The target is a DUF4258 domain-containing protein, or possibly one domain of it: MAVLKKIHEFGKRNRIEFTHHARLRMYKRGISAEDIRECLLKGRIVESHPNDRPYPSYLLFLEDKYLYTVCAVAETKIYIITAYYP

The starting binder is an antibody Fv, numbered sequentially along each chain: VH: QVHLVQSGAEVKEPGSSVTVSCKASGGSLSNLTISWVRQAPGQGLEWMGGILLSSGIATSAQRFQGRVTFTADESTTTVYMDLSSLRSDDTAVYYCARDGEILVSGGYPVNSRYFDSWGQGTLVTVSS VL: EIVMTQSPATLSLSSGERATLSCRASRSVRRALAWYQQKPGQAPRLLIYDASKLATGFSARFAGSGSGTEFTLTISSLQSEDSAIYYCQQYVNPFSVTFGQGTKVEIK

Co-folded model of the target and the binder:
């Protein structure tokens, strides 16, 4: 619950950083940055990996779009690792 | 290969609770998610929810919310399904099963809800 | 909730014949579709995942196809050991997994 609130907060503040690899995957799959933000704001946590390094990572699912987002949650922003459809 | 071994059959009174255990061994146990699927006699399959062993974070199917709890003991690689307020239509074989693993970008492992290894099943009978 | 509907309920065929089993979803599940084989007294066994990928340990006689809402499992030359109930299952939503009601395959 605390982590989901943090993810929502970073999504609202647009504290989101996309890696080069994430942008390539999103482009190929037709996933926009706004789709990702929507997933951060409305998605549910499917998997939690609190011991991942350098930051804890999470798998989110946005039901409306069947969209998965893998993110790493740092102190001041979220890094988007990848996104995909099931 | 991951092997899933479940606790033995149980006979329960209506209104009581049951706990079924599922011990995982062998293979790679990192990123292990265990789902629970039940099957009433002569009937089809019904997903109840699942749990990621390493985090202890669970999902319950909506129709079982409020009655089912999943827990995990990472030190013994065992997960537990607790079903409360038992009724006669809860009589079923309860299976634990491993969620399938896929690798997404950069080799990041995630689970999908197909079930590639199954426990032997545990018959829970709720007397009428 | 996505409803999975299988047809026929029972399929009785002779050894060597082709069996065709249908699975229909009430809304698109993309390719997030699995098939299971279950024999009496046994747990289900994963047969097909991702609509068309054959699980280890099954003969290439089994083939899955389809996407979206319409899916087919084909057994190209039916053998006696294929007598079982076959279930389809969608996993497009990790919070809401559903199975079809099953197709029983029998050898005459």
């Amino acid at each position: 619950m605390a982590v989901l609130k943090k993810i929502h907060e970073f999504g609202k503040r647009n504290r989101i950083e996309f890696t080069h690899h994430a942008r390539l995957r999103m482009y190929k799959r037709g996933i926009s940055a706004e789709d990702i933000r929507e997933c951060l704001l409305k998605g549910r946590i499917v998997e939690s990996h609190p011991n991942d390094r350098p930051y804890p990572s999470y798998l989110l699912f946005l039901e409306d779009k069947y969209l998965y987002t893998v993110c790493a949650v740092a102190e001041t922003k979220i890094y988007i690792i990848t996104a995909y459809y099931p | 290969q991951v092997h899933l071994v479940q606790s033995g059959a149980e006979v329960k009174e209506p209104g009581s609770s049951v706990t079924v255990s599922c011990k995982a061994s062998g293979g790679s146990l990192s990123n292990l998610t265990i789902s629970w699927v039940r099957q009433a006699p002569g009937q089809g399959l019904e997903w109840m929810g699942g749990i990621l062993l390493s985090s202890g974070i669970a999902t319950s199917a909506q129709r079982f919310q409020g009655r089912v709890t999943f827990t995990a003991d990472e030190s013994t690689t065992t997960v537990y399904m607790d079903l409360s307020s038992l009724r006669s239509d809860d009589t079923a074989v309860y299976y634990c099963a491993r969620d399938g693993e896929i690798l997404v970008s950069g080799g990041y492992p995630v689970n999908s809800r197909y079930f590639d290894s199954w426990g032997q099943g545990t018959l829970v009978t709720v007397s009428s | 909730e996505i409803v999975m509907t299988q047809s026929p309920a029972t399929l009785s065929l002779s050894s060597g014949e082709r069996a065709t089993l249908s699975c229909r979803a009430s809304r698109s599940v993309r390719r997030a579709l699995a098939w299971y084989q279950q024999k009496p007294g046994q747990a289900p066994r994963l047969l097909i995942y991702d609509a068309s990928k054959l699980a280890t340990g099954f003969s290439a006689r089994f083939a899955g196809s389809g996407s979206g809402t319409e899916f087919t499992l084909t057994i190209s030359s039916l053998q006696s050991e294929d007598s079982a109930i076959y279930y389809c299952q969608q996993y497009v939503n990790p919070f809401s997994v559903t199975f079809g009601q099953g197709t029983k395959v029998e050898i005459k």

The site is mostly strand surface, bordered by loops and helix. Heavy CDR-H3 reaches target R25, E47, L59, V70, T82 and Y84, while the light chain covers target R44, V46, F61, E63, Y66, Y68, Y85 and P86. All structures and effects on binding here are computed, not measured. Each variant is compared with the parent, the best design so far.

Does heavy N31→P/V104→F/V110→I with light R27→I improve predicted binding? No, it makes it far worse. Heavy V104 and V110 rest on target Y84 and L59, while heavy N31 and light R27 only graze the target. The larger side chains may crowd the valine sites, but the variant has no reliable pose to show it.

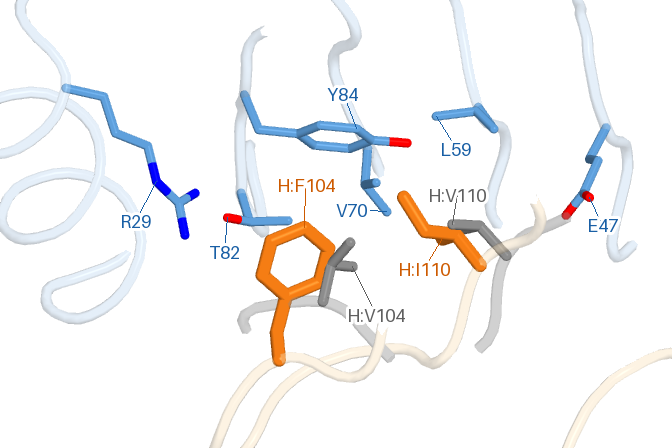
Heavy V110→I/V104→F near target L59 and Y84, with old side chains gray, new ones orange and target residues blue. The close-ups each come from a single predicted structure, whose polar contacts are dashed; the discussion ignores those that don't recur across predictions.

Does heavy Y108→R give better predicted affinity than the parent has? No, about equal affinity. This CDR-H3 tyrosine hydrogen-bonds to target D52 and S57 and lies against S57 and V70. Arginine instead makes a salt bridge to D52 and a hydrogen bond to H49, apparently an even trade. The parent stays.

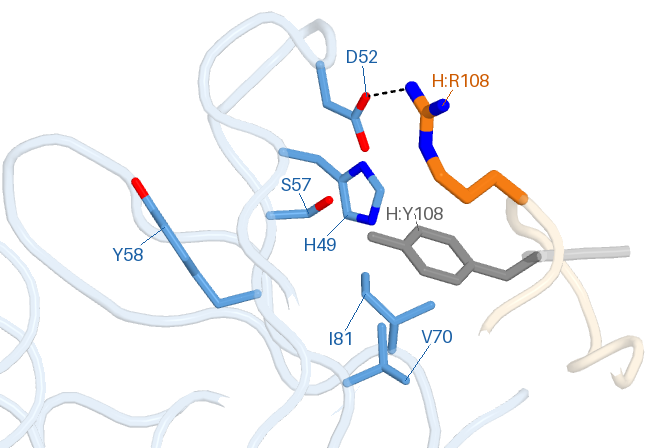
Heavy Y108→R among target H49, D52, S57 and V70.

Is heavy I57→F/S105→A/Y108→R/P109→K expected to increase affinity? No, a large decrease is expected, with no dependable pose. Alanine lacks the hydroxyl that heavy S105 offers target R25 and T82, and heavy I57 and P109, which brush target S48 and E47, both grow. Arginine was tolerated alone, so suspicion falls on the other three.

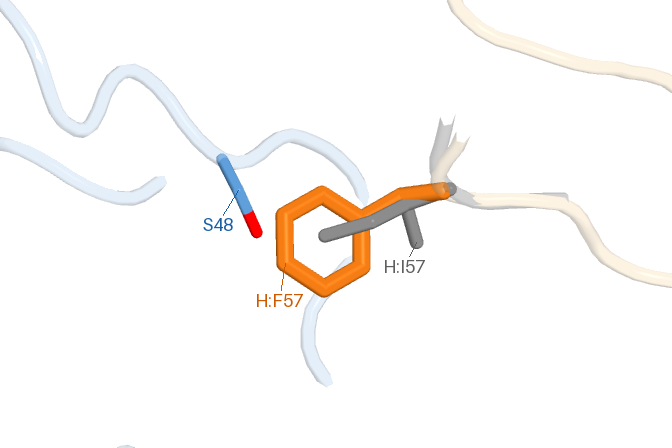
Heavy I57→F beside target S48, overlaid on the parent's pose.

If we make heavy G106→P, do we lose predicted affinity? No, we gain it, and this becomes the parent. Glycine has no steady contact and proline only skims target H21, while hydrogen bonds from heavy S105 to target T82 and heavy Y108 to target D52 disappear. Contacts do not explain the gain; proline may stiffen CDR-H3 in a useful shape.

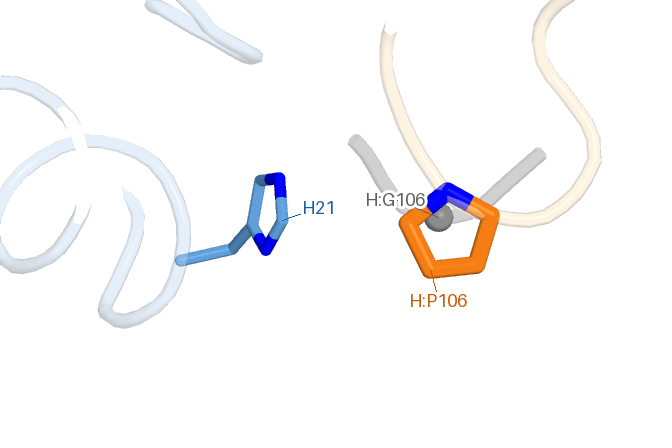
Heavy G106→P beside target H21.

Is heavy L52→M/Y108→R a predicted upgrade? Yes, an upgrade, and both substitutions carry forward. In CDR-H2, leucine barely reaches target S48 and H49, whereas flexible methionine settles against E47, and heavy S55 and I57 close onto target S48. Arginine pairs with target D52 and keeps the bond to S57, though heavy N111 loses a bond to target E47. Arginine's earlier neutrality hints that methionine helps, but the parent has since changed.

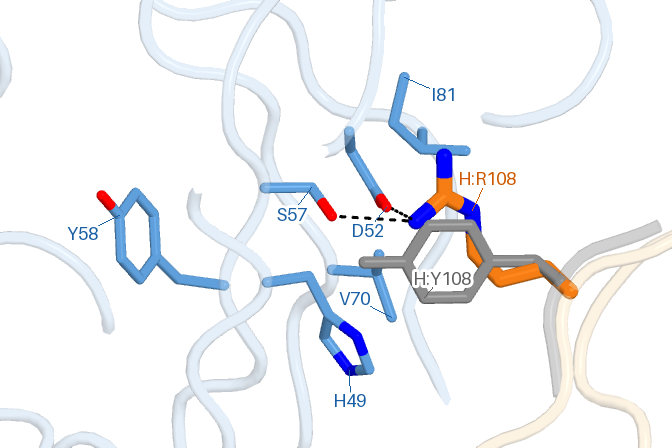
Heavy Y108→R among target D52, S57, V70 and I81.

Does heavy I57→L/R108→V/S112→T/Y114→R improve predicted binding? Yes, and all four enter the parent. Leucine extends isoleucine's contact from target S48 to E47. Valine gives up the salt bridge for nonpolar contact with target V70, so that charge pair seems dispensable. Heavy 112 and 114 have no steady contact before or after. Heavy N111 regains its bond to target E47, and light R27 gains one to target Y66. No single substitution can take the credit.

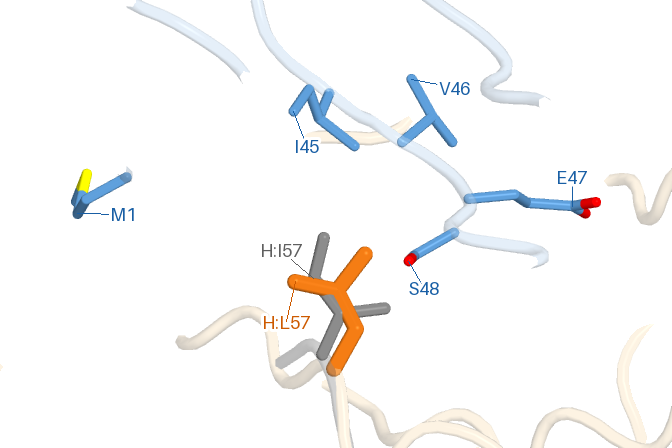
Heavy I57→L beside target E47 and S48.

Does heavy L57→W with light R27→A/N93→V/P94→A give better predicted affinity than the parent has? No, far poorer affinity, and placement becomes uncertain. Light R27 and N93 lose the groups that bond to target Y66 and E63, light P94 loses the ring lying on target V46, F61 and Y68, and tryptophan may not fit leucine's space.

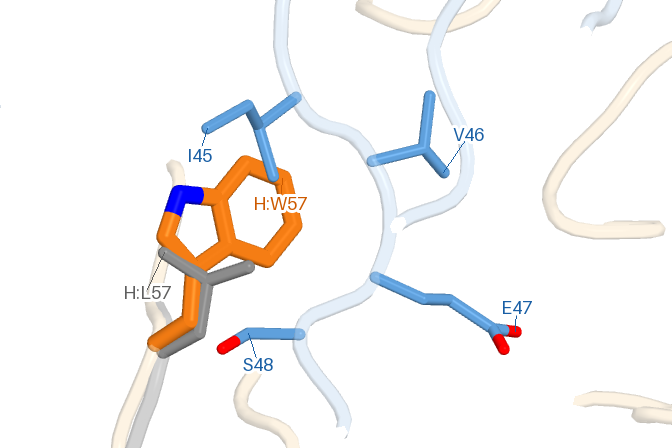
Heavy L57→W by target E47 and S48, overlaid on the parent's pose.

Is heavy L57→F/V104→D expected to increase affinity? No, a large decrease is expected, and the binder docks differently. Heavy 57 leaves target E47 and S48 for a patch including P54, Y55 and Y79. Aspartate makes no steady contact where valine lay on target Y84, plausibly because a charge suits an aromatic face poorly.

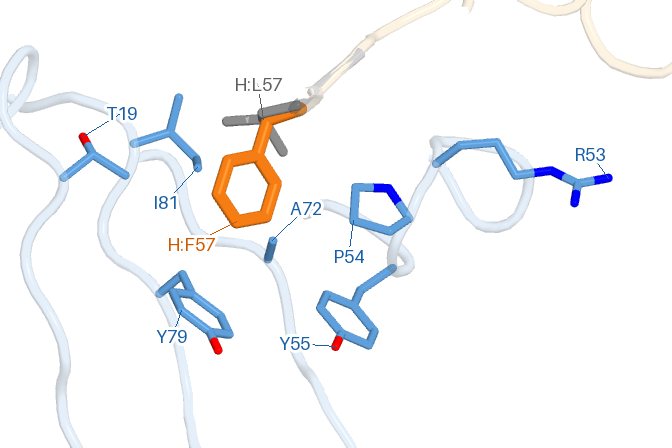
Heavy L57→F near target P54, Y55 and Y79, with the parent overlaid on the new pose.

If we make heavy P106→K with light R27→Y/N93→F/P94→H, do we lose predicted affinity? Yes, it falls sharply, and no trustworthy pose remains. Lysine replaces the helpful proline and brings positive charge near target R25. The light substitutions put aromatic rings at the contacts with target Y66, E63 and F61, and phenylalanine cannot reproduce asparagine's hydrogen bond. Any of these could contribute.

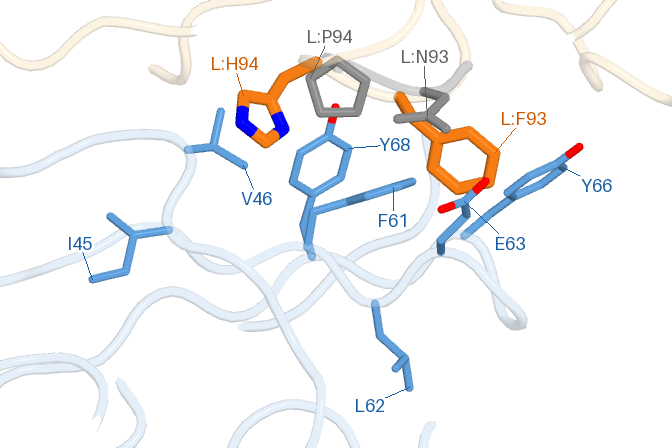
Light P94→H/N93→F near target F61, E63 and Y68, overlaid on the parent's pose.

Is heavy L57→F/S105→T a predicted upgrade? No, a steep downgrade with no settled pose. Threonine keeps the hydroxyl that bonds to target T82 but adds a methyl group. Phenylalanine, set where leucine meets target E47 and S48, is the likelier problem given its earlier appearances, though it is never tested alone.

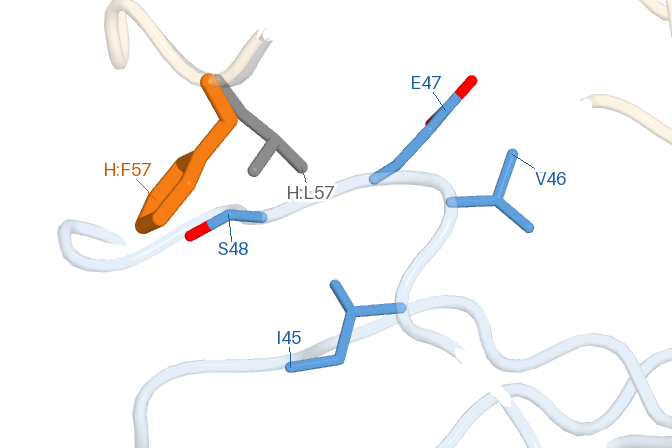
Heavy L57→F by target E47 and S48, overlaid on the parent's pose.

Does heavy S105→N/V108→P/N111→I with light S28→A improve predicted binding? No, it makes it much worse, leaving the pose unresolved. Heavy N111 holds target E47 through both backbone and side chain, and isoleucine cannot supply the latter bond. The heavy contacts with target T82 and V70 may also suffer, while light S28's backbone bond to target Y66 could in principle survive.

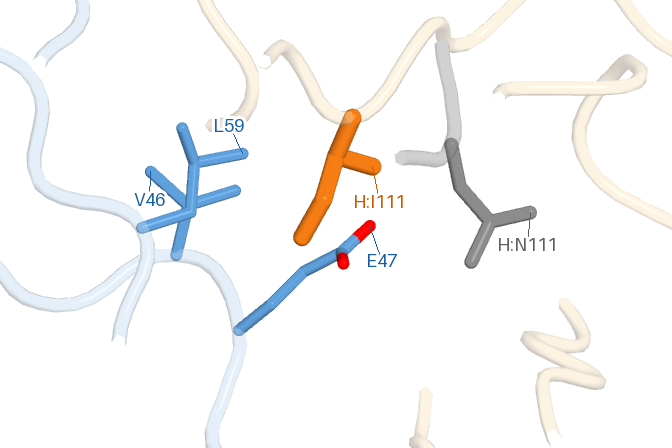
Heavy N111→I near target E47 and L59, overlaid on the parent's pose.

Does heavy V110→Y with light S28→R give better predicted affinity than the parent has? No, much poorer affinity, without a credible pose. Both swap small side chains for large ones, which may push heavy 110 off target L59 or the light 28 backbone away from target Y66.

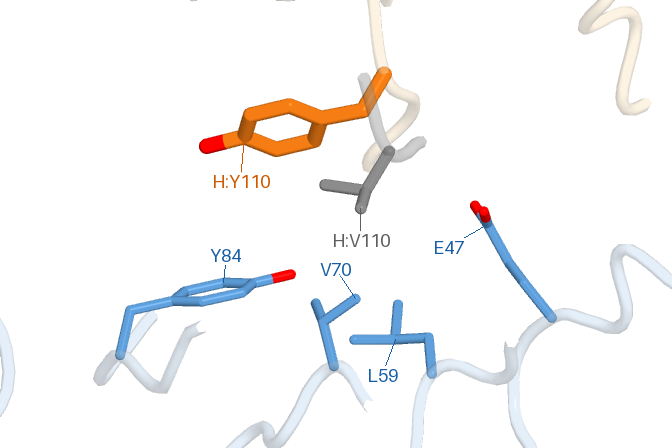
Heavy V110→Y near target E47, L59 and V70, overlaid on the parent's pose.

Is heavy L57→Y/V110→Y expected to increase affinity? No, a large decrease is expected, again with uncertain docking. Rings replace compact aliphatic contacts with target E47, S48 and L59. Every enlargement of heavy 110 and every aromatic at heavy 57 has accompanied a loss, suggesting limited room, although none is isolated.

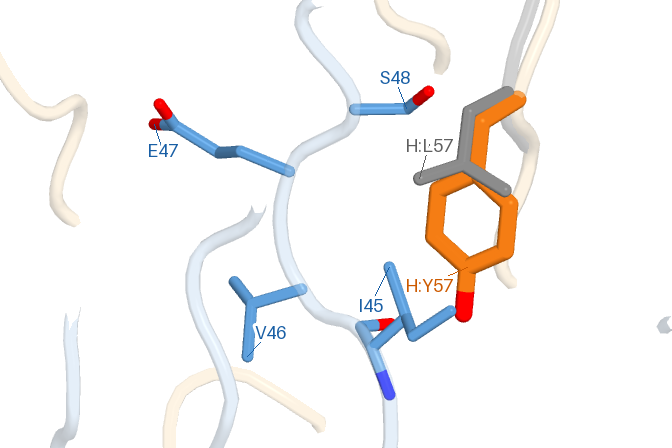
Heavy L57→Y by target E47 and S48, overlaid on the parent's pose.

If we make light R30→Y, do we lose predicted affinity? Yes, it falls steeply, and this substitution alone unsettles the pose. The CDR-L1 arginine lies along target Y85 and hydrogen-bonds to the backbone of P86. A rigid ring probably cannot match its reach and its charged, hydrogen-donating tip.

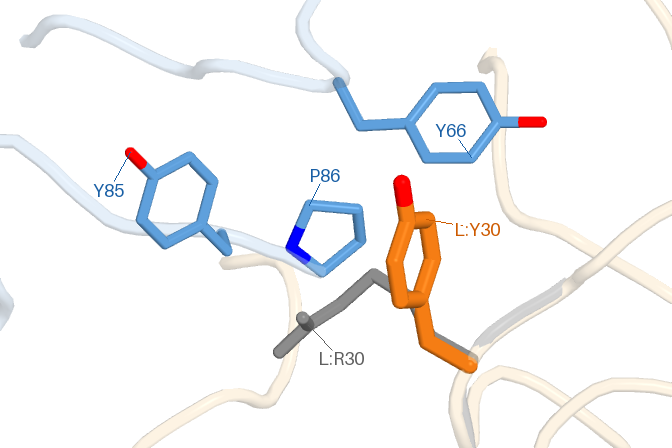
Light R30→Y near target Y85 and P86, overlaid on the parent's pose.

Is light P94→L/F95→A a predicted upgrade? No, a large downgrade. Both CDR-L3 positions lose target F61, and alanine also loses V46, keeping only R44. New backbone bonds from light 92 and 94 to target Y68 apparently cannot repay the lost hydrophobic cover.

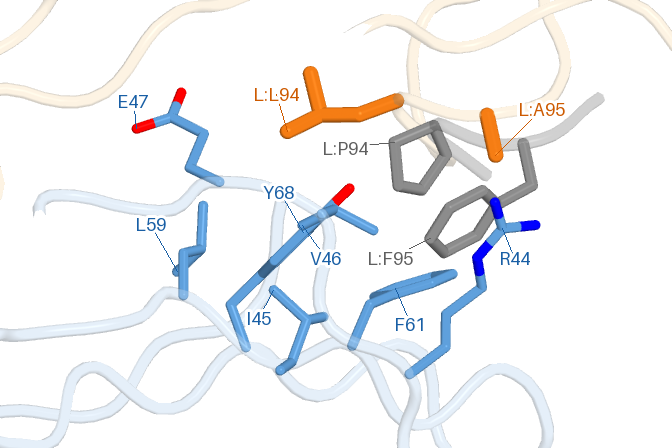
Light P94→L/F95→A among target R44, V46, F61 and Y68.

Does heavy S55→F/S105→V with light V92→I/F95→D improve predicted binding? No, it makes it far worse. Light D95 gains a salt bridge to target R44 but abandons V46 and F61, while light I92 keeps target Y66 and P86. Heavy 55 shifts from target S48 to P50, and heavy 105 touches target T82 without bonding to it. Heavy V108 loses target V70, and light R27 its bond to target Y66. One charge pair seems poor compensation.

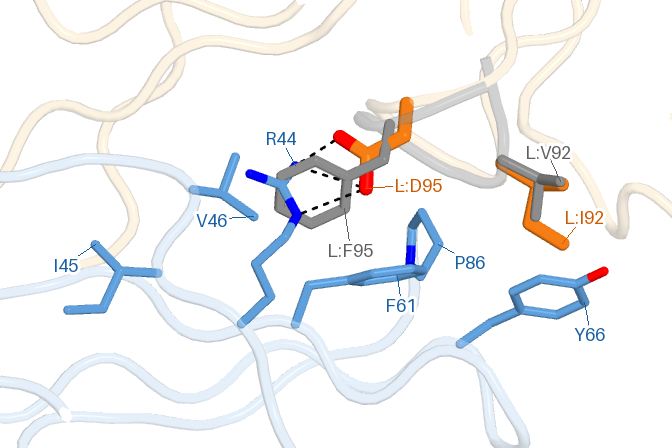
Light V92→I/F95→D among target R44, V46, F61, Y66 and P86.

Does light R27→Y/R30→Y give better predicted affinity than the parent has? No, far poorer affinity and no firm pose. The arginines that bond to target Y66 and P86 are both gone. Light R30→Y is highly damaging alone, so this says little about light 27.

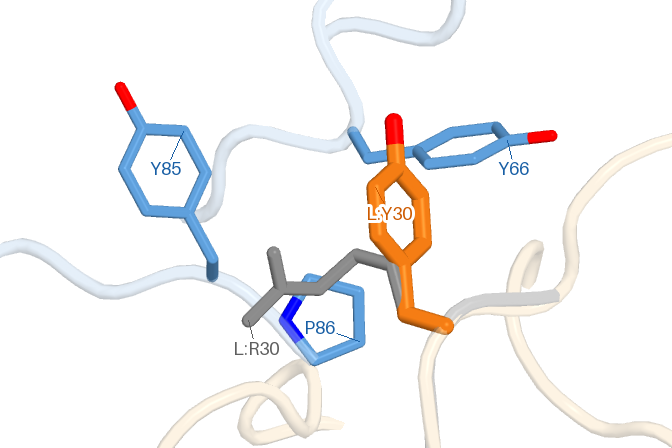
Light R30→Y near target Y66, Y85 and P86, overlaid on the parent's pose.

Is light R30→F expected to increase affinity? No, a large decrease is expected, and the binder cannot be placed reliably. Phenylalanine might lie on target Y85, but its ring cannot hydrogen-bond to P86. Since tyrosine fares similarly, the position appears to need arginine's reach or charge.

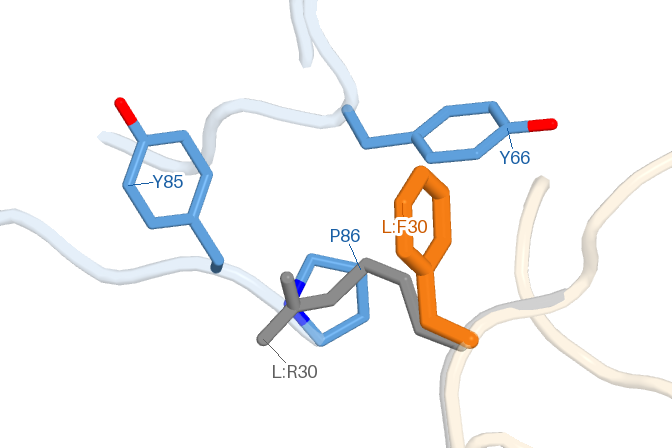
Light R30→F near target Y85 and P86, overlaid on the parent's pose.

The best design carries heavy L52→M/I57→L/G106→P/Y108→V/S112→T/Y114→R and the original light chain. It has a confidently modelled interface and is predicted to bind far better than the start: VH: QVHLVQSGAEVKEPGSSVTVSCKASGGSLSNLTISWVRQAPGQGLEWMGGIMLSSGLATSAQRFQGRVTFTADESTTTVYMDLSSLRSDDTAVYYCARDGEILVSPGVPVNTRRFDSWGQGTLVTVSS VL: EIVMTQSPATLSLSSGERATLSCRASRSVRRALAWYQQKPGQAPRLLIYDASKLATGFSARFAGSGSGTEFTLTISSLQSEDSAIYYCQQYVNPFSVTFGQGTKVEIK

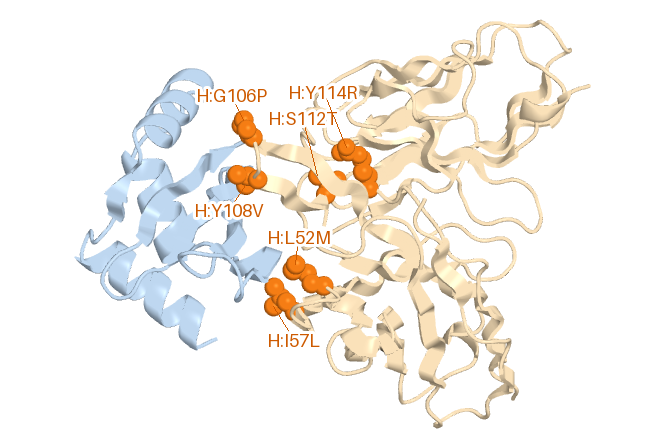
The final complex, target pale blue and binder pale orange, with changed side chains as orange spheres.

The predictions favor arginine at light 30 against target Y85 and P86, and proline at heavy 106, the two preferences shown by single substitutions. Combined changes suggest keeping light P94 and F95 over target V46 and F61, compact aliphatic side chains at heavy 104, 108 and 110 against target Y84, V70 and L59, and heavy M52 and L57 along target E47 and S48. They also favor retaining the hydrogen bonds from heavy S105 and N111 to target T82 and E47, and from light R27, S28 and N93 to target Y66 and E63. They argue against aromatic rings at light 30 and, less certainly, at heavy 57 and 110, and against giving up the hydrophobic cover on target F61 for a salt bridge.